# Substitutions in a minibinder against a rhodanese domain-containing protein

The target was a rhodanese domain-containing protein from Pseudomonadota.

Target sequence: MRPVTVPELRLWQGGALPHTLIDVRRAAARAADGTEIAGSRWEDPARWLDWKDEVAGDALVLLYCAHGQEISQGLAAALRAMGCDARHLLGGIAAWKAGEAPVADIETPSRQAAGGGD

Starting binder sequence: NDEDFPPEEQEKRRRIRMMLKMLKINFEKLVPYIDRLLKKGKSVEELKRKIEEFIRISKEVIEEFLSED

Predicted complex (target, then binder):
């Protein structure tokens, strides 16, 4: 399955193409970045077997990680094996930011245990 | 190391290493997942069904990866 490029995702978000955008970065990497692609939700890749059935019910799913490597590619392939129209973002959020596309800040309390480890 | 091979072979080696990383990640999560279901009191039949589903998904991921250029 061909990945989705940054320009394509920008068109989706600017148009009427319904999609589910999922951040599958590990908790520590997400917390260290402090930003996410606007309109995305986080699903912990360590817990993918717990959430896969709910996500696989969506008509079009786009996954992203930091650089579009093994995590998002592997989880997209797993969702495709379940019959989901699932793809990954080429180059991940790093490519999204390099194209100066919009991000949103993540609320990350500095003293809480959330996102502390893998 | 990959530098000892032609560029086309280098790309094939990168793809195999990517697949191995994906498989490692997927299998590492199976045992903790099944253990959580056990602790929730799920039936043996449901656990068997989840393991069989995981095997099917993993096989299809591998086949898809190996069929790509």
């Amino acid at each position: 399955m061909r990945p989705v490029t940054v320009p394509e995702l920008r068109l989706w978000q600017g148009g009427a193409l319904p999609h589910t955008l999922i951040d599958v970065r590990r908790a520590a990497a997400r917390a260290a970045d402090g930003t996410e692609i606007a309109g995305s939700r986080w699903e912990d890749p360590a817990r993918w077997l717990d959430w896969k059935d709910e996500v696989a019910g969506d008509a079009l799913v786009l996954l992203y990680c930091a650089h579009g490597q093994e995590i998002s590619q592997g989880l997209a392939a797993a969702l495709r094996a379940m019959g989901c129209d699932a793809r990954h973002l080429l180059g991940g959020i790093a490519a999204w930011k390099a194209g100066e596309a919009p991000v949103a800040d993540i609320e990350t309390p500095s003293r809480q245990a959330a996102g502390g480890g893998d | 190391n990959d530098e000892d091979f032609p560029p086309e072979e280098q790309e094939k080696r990168r793809r195999i290493r990517m697949m191995l990383k994906m498989l490692k990640i997927n299998f590492e999560k199976l045992v903790p997942y099944i253990d959580r279901l056990l602790k929730k009191g799920k039936s043996v039949e449901e656990l068997k069904r989840k393991i069989e589903e995981f095997i099917r998904i993993s096989k299809e991921v591998i086949e898809e990866f190996l069929s790509e250029d």

All structures and effects on binding described here were computed with a model, and none was measured.

## Step 1: Alanine in place of Met22

Alanine replaced the binder's Met22, which lay in helix 1 against the target's Glu70, Gln73 and Gly74. The variant was predicted to bind far worse, so the starting design remained the reference, the best design so far. The model could not place the variant reliably. In this design, the long methionine probably supplied packing that a methyl group could not.

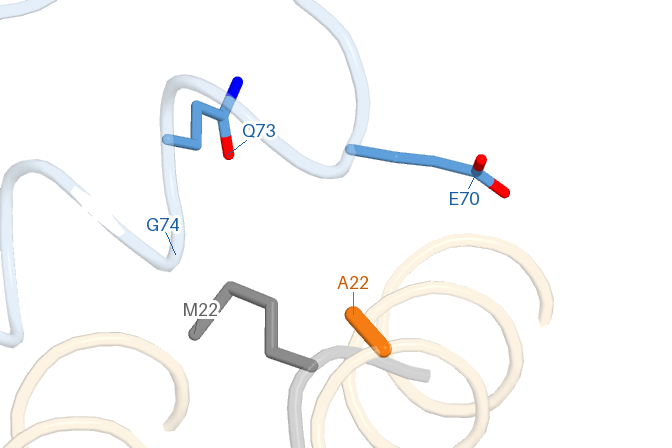
Alanine (orange) in place of Met22 (gray), with the target's Glu70, Gln73 and Gly74 in blue. In every panel, a dashed line is a polar contact in that particular model; the text counts only contacts that most of the models share.

## Step 2: Lysine in place of Glu60

In helix 2, Glu60 rested on the target's Ala81, and a substitution to lysine reversed its charge. Predicted binding was improved, and Lys60 was carried forward in a new reference. Lysine rested on the same alanine, so the contacts did not explain the gain.

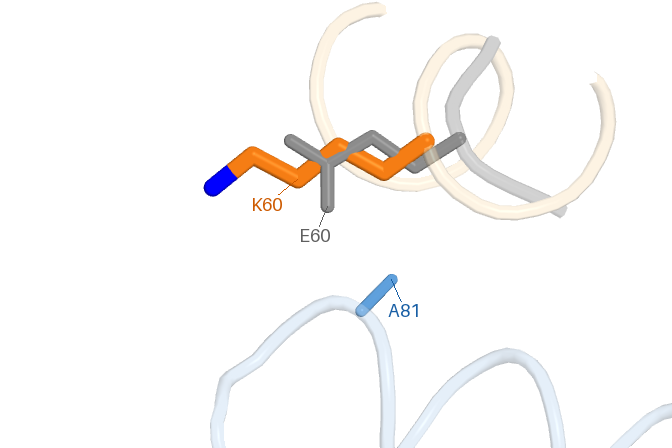
Lysine in place of Glu60, beside the target's Ala81.

## Step 3: Alanine in place of Met22

Alanine was tried at position 22 of the Lys60 reference, where methionine touched the target's Gln73 and Gly74. The modelled interaction became much weaker, and methionine was retained. Ala22 only grazed Gly74, suggesting that this reference also relied on the reach of methionine to hold helix 1 against the target.

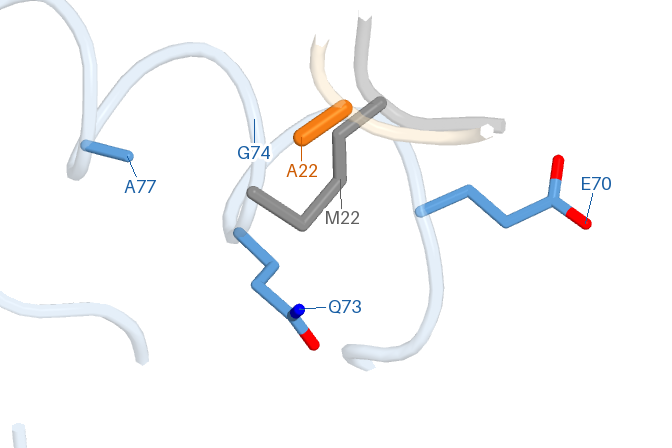
Alanine in place of Met22, with the target's Glu70, Gln73, Gly74 and Ala77.

## Step 4: Tyrosine in place of Glu53

Tyrosine replaced Glu53, a helix 2 residue that formed a salt bridge with the target's Lys52 while lying near the like charge of its Asp53. The substitution was predicted to be very harmful and was dropped. Tyr53 made only marginal contact with the target's Met82, and the binder's Ile57 lost its packing against Lys52. The salt bridge probably mattered more than any relief from repulsion.

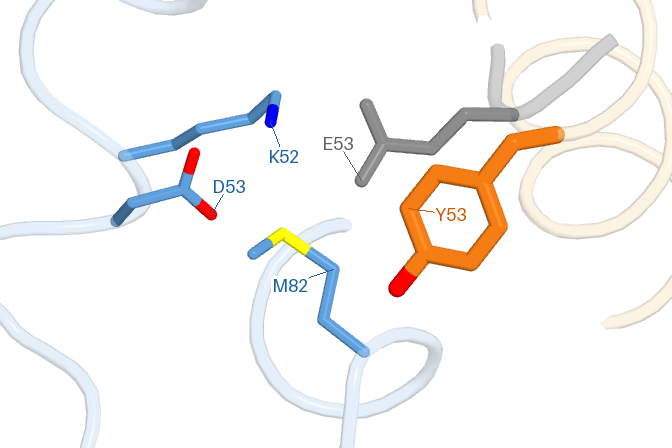
Tyrosine in place of Glu53, near the target's Lys52, Asp53 and Met82.

## Step 5: Lysine in place of Arg36, phenylalanine in place of Val61

Lysine replaced Arg36 in helix 1, and phenylalanine replaced Val61 in helix 2. Arg36 had formed a salt bridge with the target's Asp50 and lain against its Arg47 despite their like charges, while Val61 had touched the target's Ala77. Predicted binding was greatly reduced, and neither substitution was kept.

No dependable model of the complex emerged. An aromatic ring may have been too bulky for the valine's site, or lysine may have reproduced arginine's contacts poorly, but the two effects could not be separated.

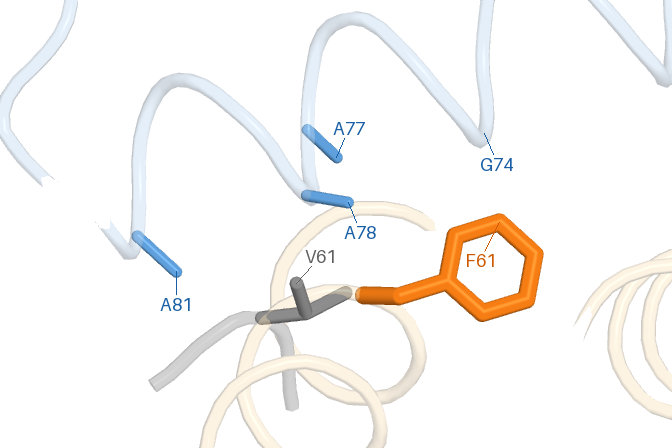
Phenylalanine in place of Val61, with the target's Gly74, Ala77, Ala78 and Ala81.

## Step 6: Phenylalanine in place of Tyr33

Tyr33 in helix 1 lay against the target's Leu49 and Asp50, and changing it to phenylalanine removed only its hydroxyl group. This was predicted to be harmless, though without a gain the reference kept tyrosine. Phe33 touched the same residues, which suggested that the ring provided the useful contact.

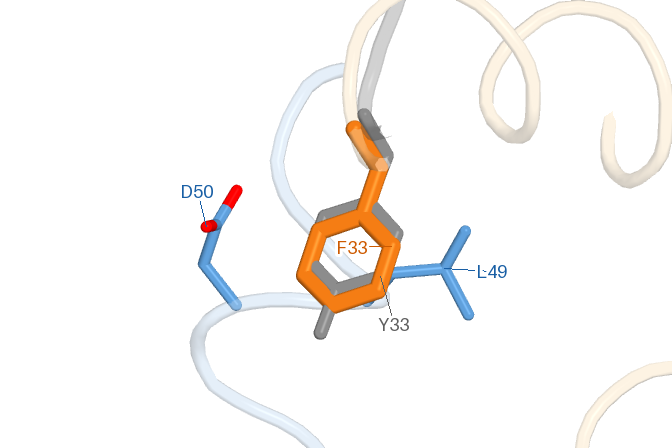
Phenylalanine in place of Tyr33, beside the target's Leu49 and Asp50.

## Step 7: Asparagine in place of Glu64

The shorter, neutral asparagine replaced Glu64, the helix 2 partner in a salt bridge with the target's Arg80. Predicted binding was essentially unchanged, and the reference stood. Asn64 merely brushed the target's Ala81, with which the binder's Ile57 lost contact. The salt bridge apparently added little, as can happen when water competes for charged groups.

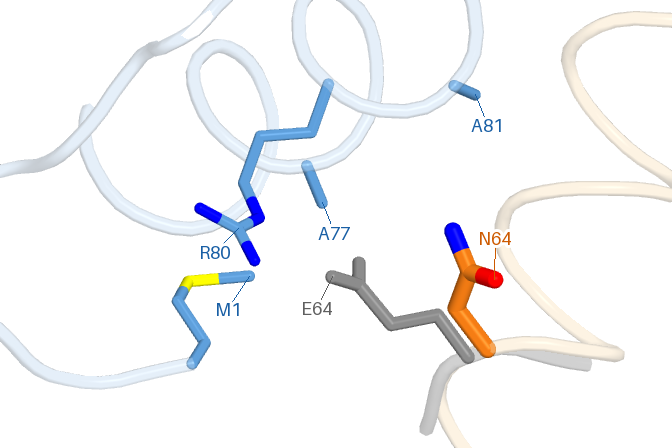
Asparagine in place of Glu64, with the target's Met1, Ala77, Arg80 and Ala81.

## Step 8: Glutamine in place of Met22

Met22, in contact with the target's Gln73 and Gly74, was exchanged for glutamine, which is similar in length but polar. The variant was predicted to bind worse and was set aside. Gln22 still met Gly74 but not Gln73, and the binder's Glu68 lost a hydrogen bond to the backbone of the target's Met1. In this reference, the amide seemed to replace only part of methionine's nonpolar packing.

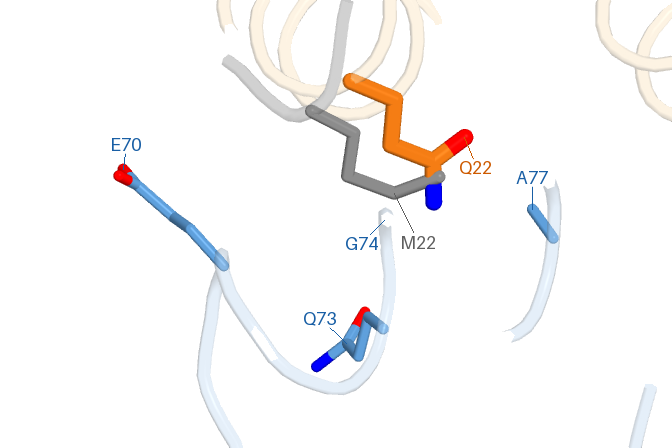
Glutamine in place of Met22, with the target's Glu70, Gln73, Gly74 and Ala77.

## Step 9: Valine in place of Glu53

Valine, small and nonpolar, replaced the Glu53 that paired with the target's Lys52 near Asp53. The modelled interaction got weaker, so glutamate stayed. Val53 scarcely reached Lys52. A large and a small uncharged side chain had now both reduced predicted binding, pointing to the lost salt bridge as a likely common cause.

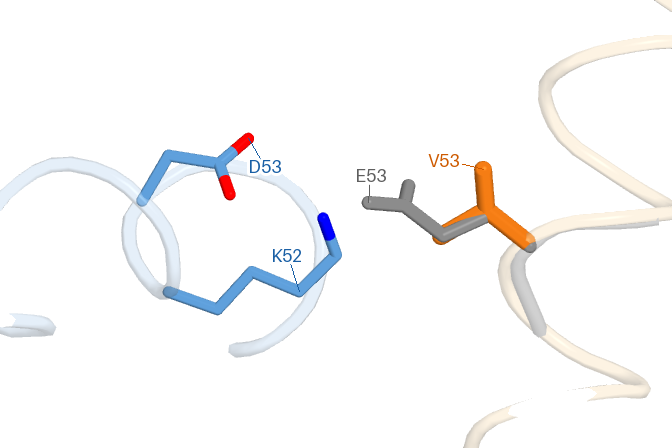
Valine in place of Glu53, near the target's Lys52 and Asp53.

## Step 10: Phenylalanine in place of Ile25

Phenylalanine was substituted for Ile25, which in the reference extended from helix 1 to the target's Glu70. This variant was predicted to bind far better and became the reference, carrying both Phe25 and Lys60.

The ring settled against the target's Pro45 and Ile71, and the binder's Met18 gained contacts with the target's Gln69 and Gln73. Pro45 belonged to a loop and Ile71 to a helix, so the larger side chain probably spanned a nonpolar patch between them that isoleucine had not covered.

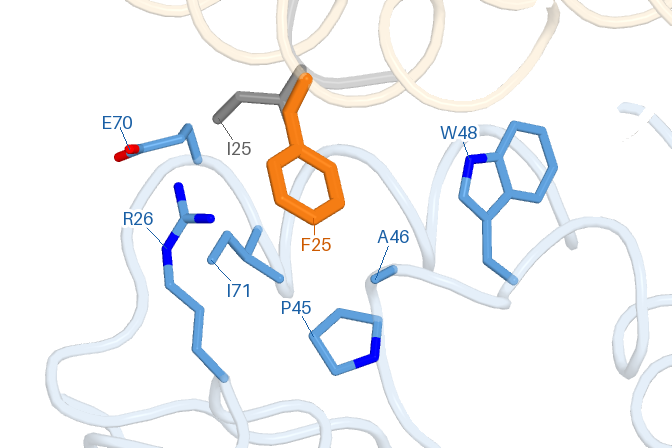
Phenylalanine in place of Ile25, among the target's Arg26, Pro45, Ala46, Trp48, Glu70 and Ile71.

## Step 11: Tyrosine in place of Glu11

Glu11, early in helix 1 and without a lasting contact to the target, was changed to tyrosine. The modelled interaction was about as strong as before, and the substitution was not adopted. Tyr11 found no steady partner either, presumably because it lay too far from the target for a ring to help.

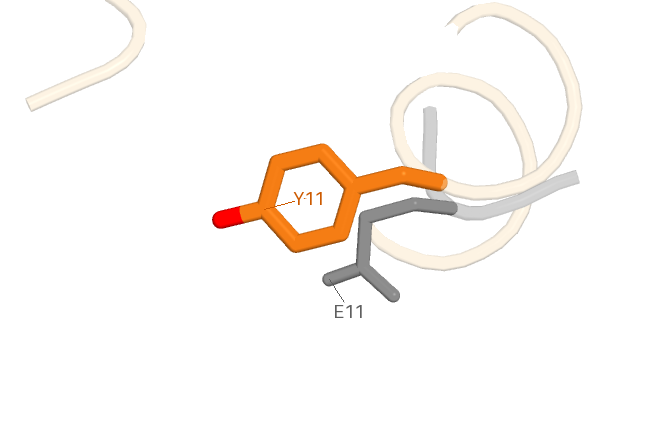
Tyrosine in place of Glu11, with no target residue near enough to be drawn.

## Step 12: Aspartate in place of Phe25, methionine in place of Asn26

Aspartate replaced Phe25, which covered the target's Pro45 and Ile71, and methionine replaced its neighbour Asn26. That asparagine had lain against the target's Trp48 and made backbone-mediated hydrogen bonds with Trp48 and Gly74. Together the substitutions were predicted to be harmful, and the reference was retained.

Asp25 formed a salt bridge with the target's Arg26. The binder's Met26 still touched Trp48 but made neither hydrogen bond, and its Leu30 lost contact with the target's Leu49. The new charge pair apparently could not offset these losses, although neither substitution could be blamed alone.

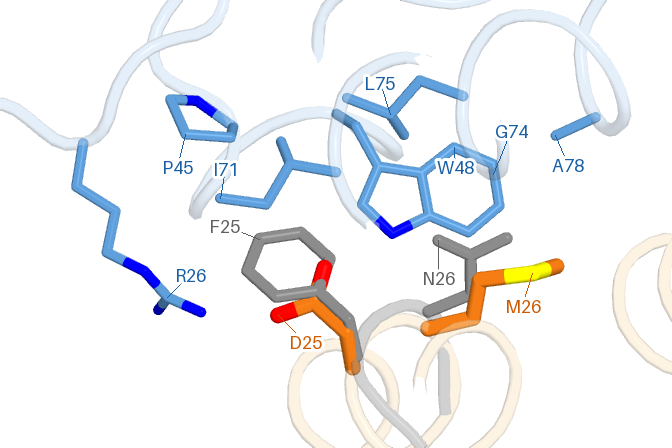
Aspartate in place of Phe25 and methionine in place of Asn26, with target residues including Arg26, Pro45, Trp48, Ile71 and Gly74.

## Step 13: Glutamine in place of Tyr33

Glutamine took the place of Tyr33, which rested on the target's Leu49 and Asp50. Predicted binding fell sharply, and tyrosine was kept. The placement of the variant was too uncertain for its contacts to be read. Since phenylalanine had been tolerated here, the likely requirement was a broad ring that a flexible, polar side chain could not imitate.

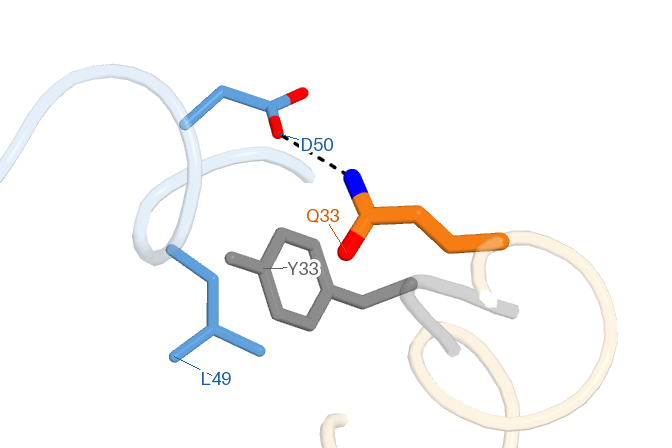
Glutamine in place of Tyr33, beside the target's Leu49 and Asp50.

## Step 14: Glutamine in place of Tyr33, arginine in place of Lys60

Glutamine at position 33 was combined with arginine at position 60. In the reference, Tyr33 touched the target's Leu49 and Asp50, and Lys60 touched its Ala81. The pair was predicted to bind far worse and was discarded. Again the model gave no reliable arrangement. Loss of the ring was probably enough to account for this, and the effect of arginine alone remained unknown.

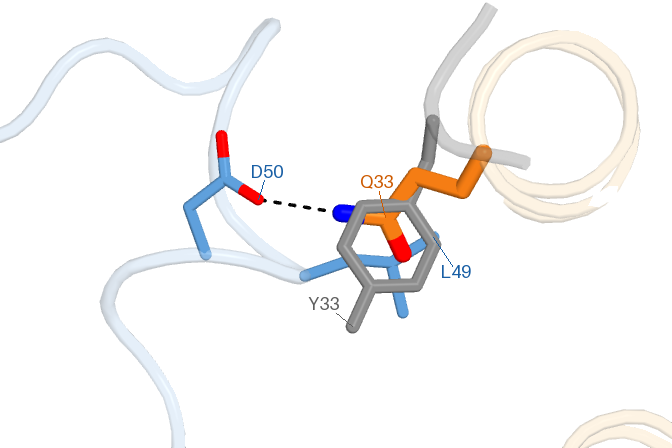
Glutamine in place of Tyr33, with the target's Leu49 and Asp50.

## Step 15: Arginine in place of Lys21

Lys21 in helix 1 lay against the target's Glu70, and its replacement by arginine preserved the positive charge. The change was predicted to be neutral, leaving the reference as it was. Arg21 kept the contact and added a salt bridge with Glu70. The attraction may have been balanced by the cost of ordering the side chains and displacing their water.

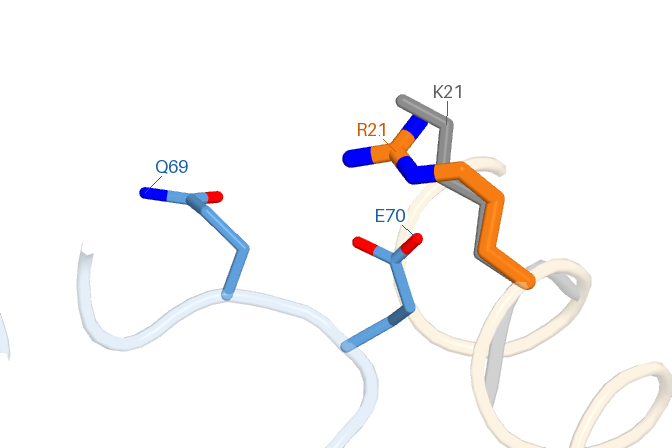
Arginine in place of Lys21, near the target's Gln69 and Glu70.

## Step 16: Alanine in place of Met22, leucine in place of Asp69

Alanine replaced Met22, which now touched the target's Glu70, Gln73 and Gly74. Leucine also replaced Asp69, the binder's C-terminal residue, which had no persistent target contact. Predicted binding was improved, and both substitutions entered the reference.

Ala22 touched Glu70, while Leu69 found no steady partner. The binder's Phe65 gained contact with the target's Ala77, whereas its Met18 and Ile57 lost contact with the target's Gln73 and Ala81, respectively. Alanine had been very harmful in the earlier predictions, so Phe25 may have anchored helix 1 well enough to make methionine dispensable and allow a small shift. Leu69 was never tested alone, however, and the gain could not be assigned to either substitution.

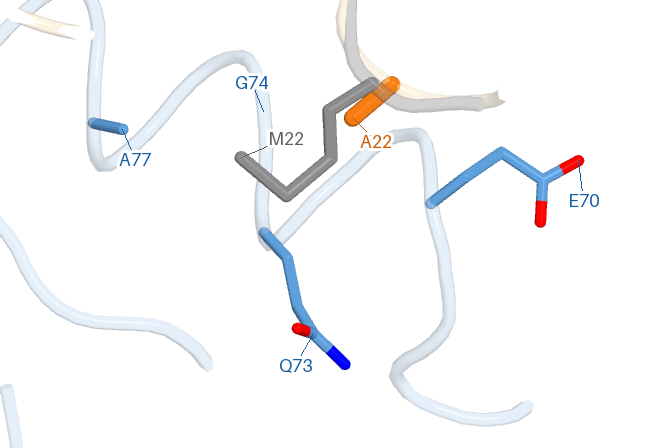
Alanine in place of Met22, with the target's Glu70, Gln73, Gly74 and Ala77.

## The final design and what the predictions favored

The best design overall came from step 16. It differed from the start by Ala22, Phe25, Lys60 and Leu69, and it was predicted to bind far better, with a confidently modelled interface.

Final binder sequence: NDEDFPPEEQEKRRRIRMMLKALKFNFEKLVPYIDRLLKKGKSVEELKRKIEEFIRISKKVIEEFLSEL

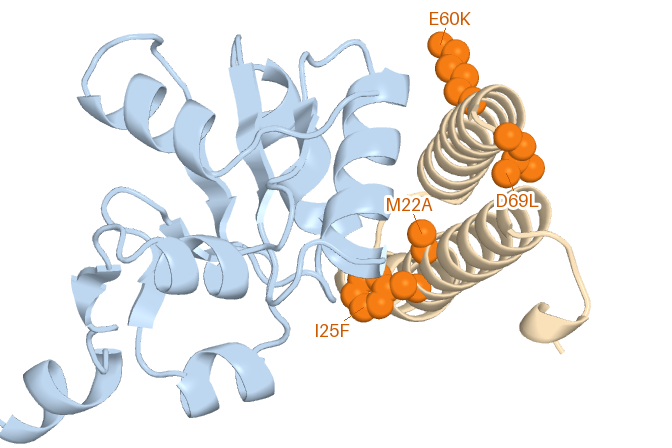
The whole final complex, with the target in pale blue, the binder in pale orange and the side chains that differ from the start as orange spheres.

On helix 1, the predictions favored aromatic rings: phenylalanine at position 25 against the target's Pro45 and Ile71, and tyrosine or phenylalanine at position 33 against its Leu49 and Asp50. The final binder also retained Asn26 by the target's Trp48 and Arg36 by its Asp50, though neither had been varied alone. The preference at position 22 depended on context, with methionine favored before Phe25 was present and alanine accepted alongside Phe25 and Leu69.

On helix 2, the predictions favored glutamate at position 53, paired with the target's Lys52, and lysine over glutamate at position 60. The binder's Phe54, Ile57, Val61 and Phe65 supplied nonpolar contacts across the target's Trp48, Leu49, Ala77, Ala78 and Met82.

The predictions argued against glutamine at position 33, uncharged replacements for Glu53, and the combinations of Asp25 with Met26 and Lys36 with Phe61. Salt bridges from positions 21 and 64 made little predicted difference. The favored binder thus covered the target's nonpolar patches with rings and preserved the charge pair with its Lys52.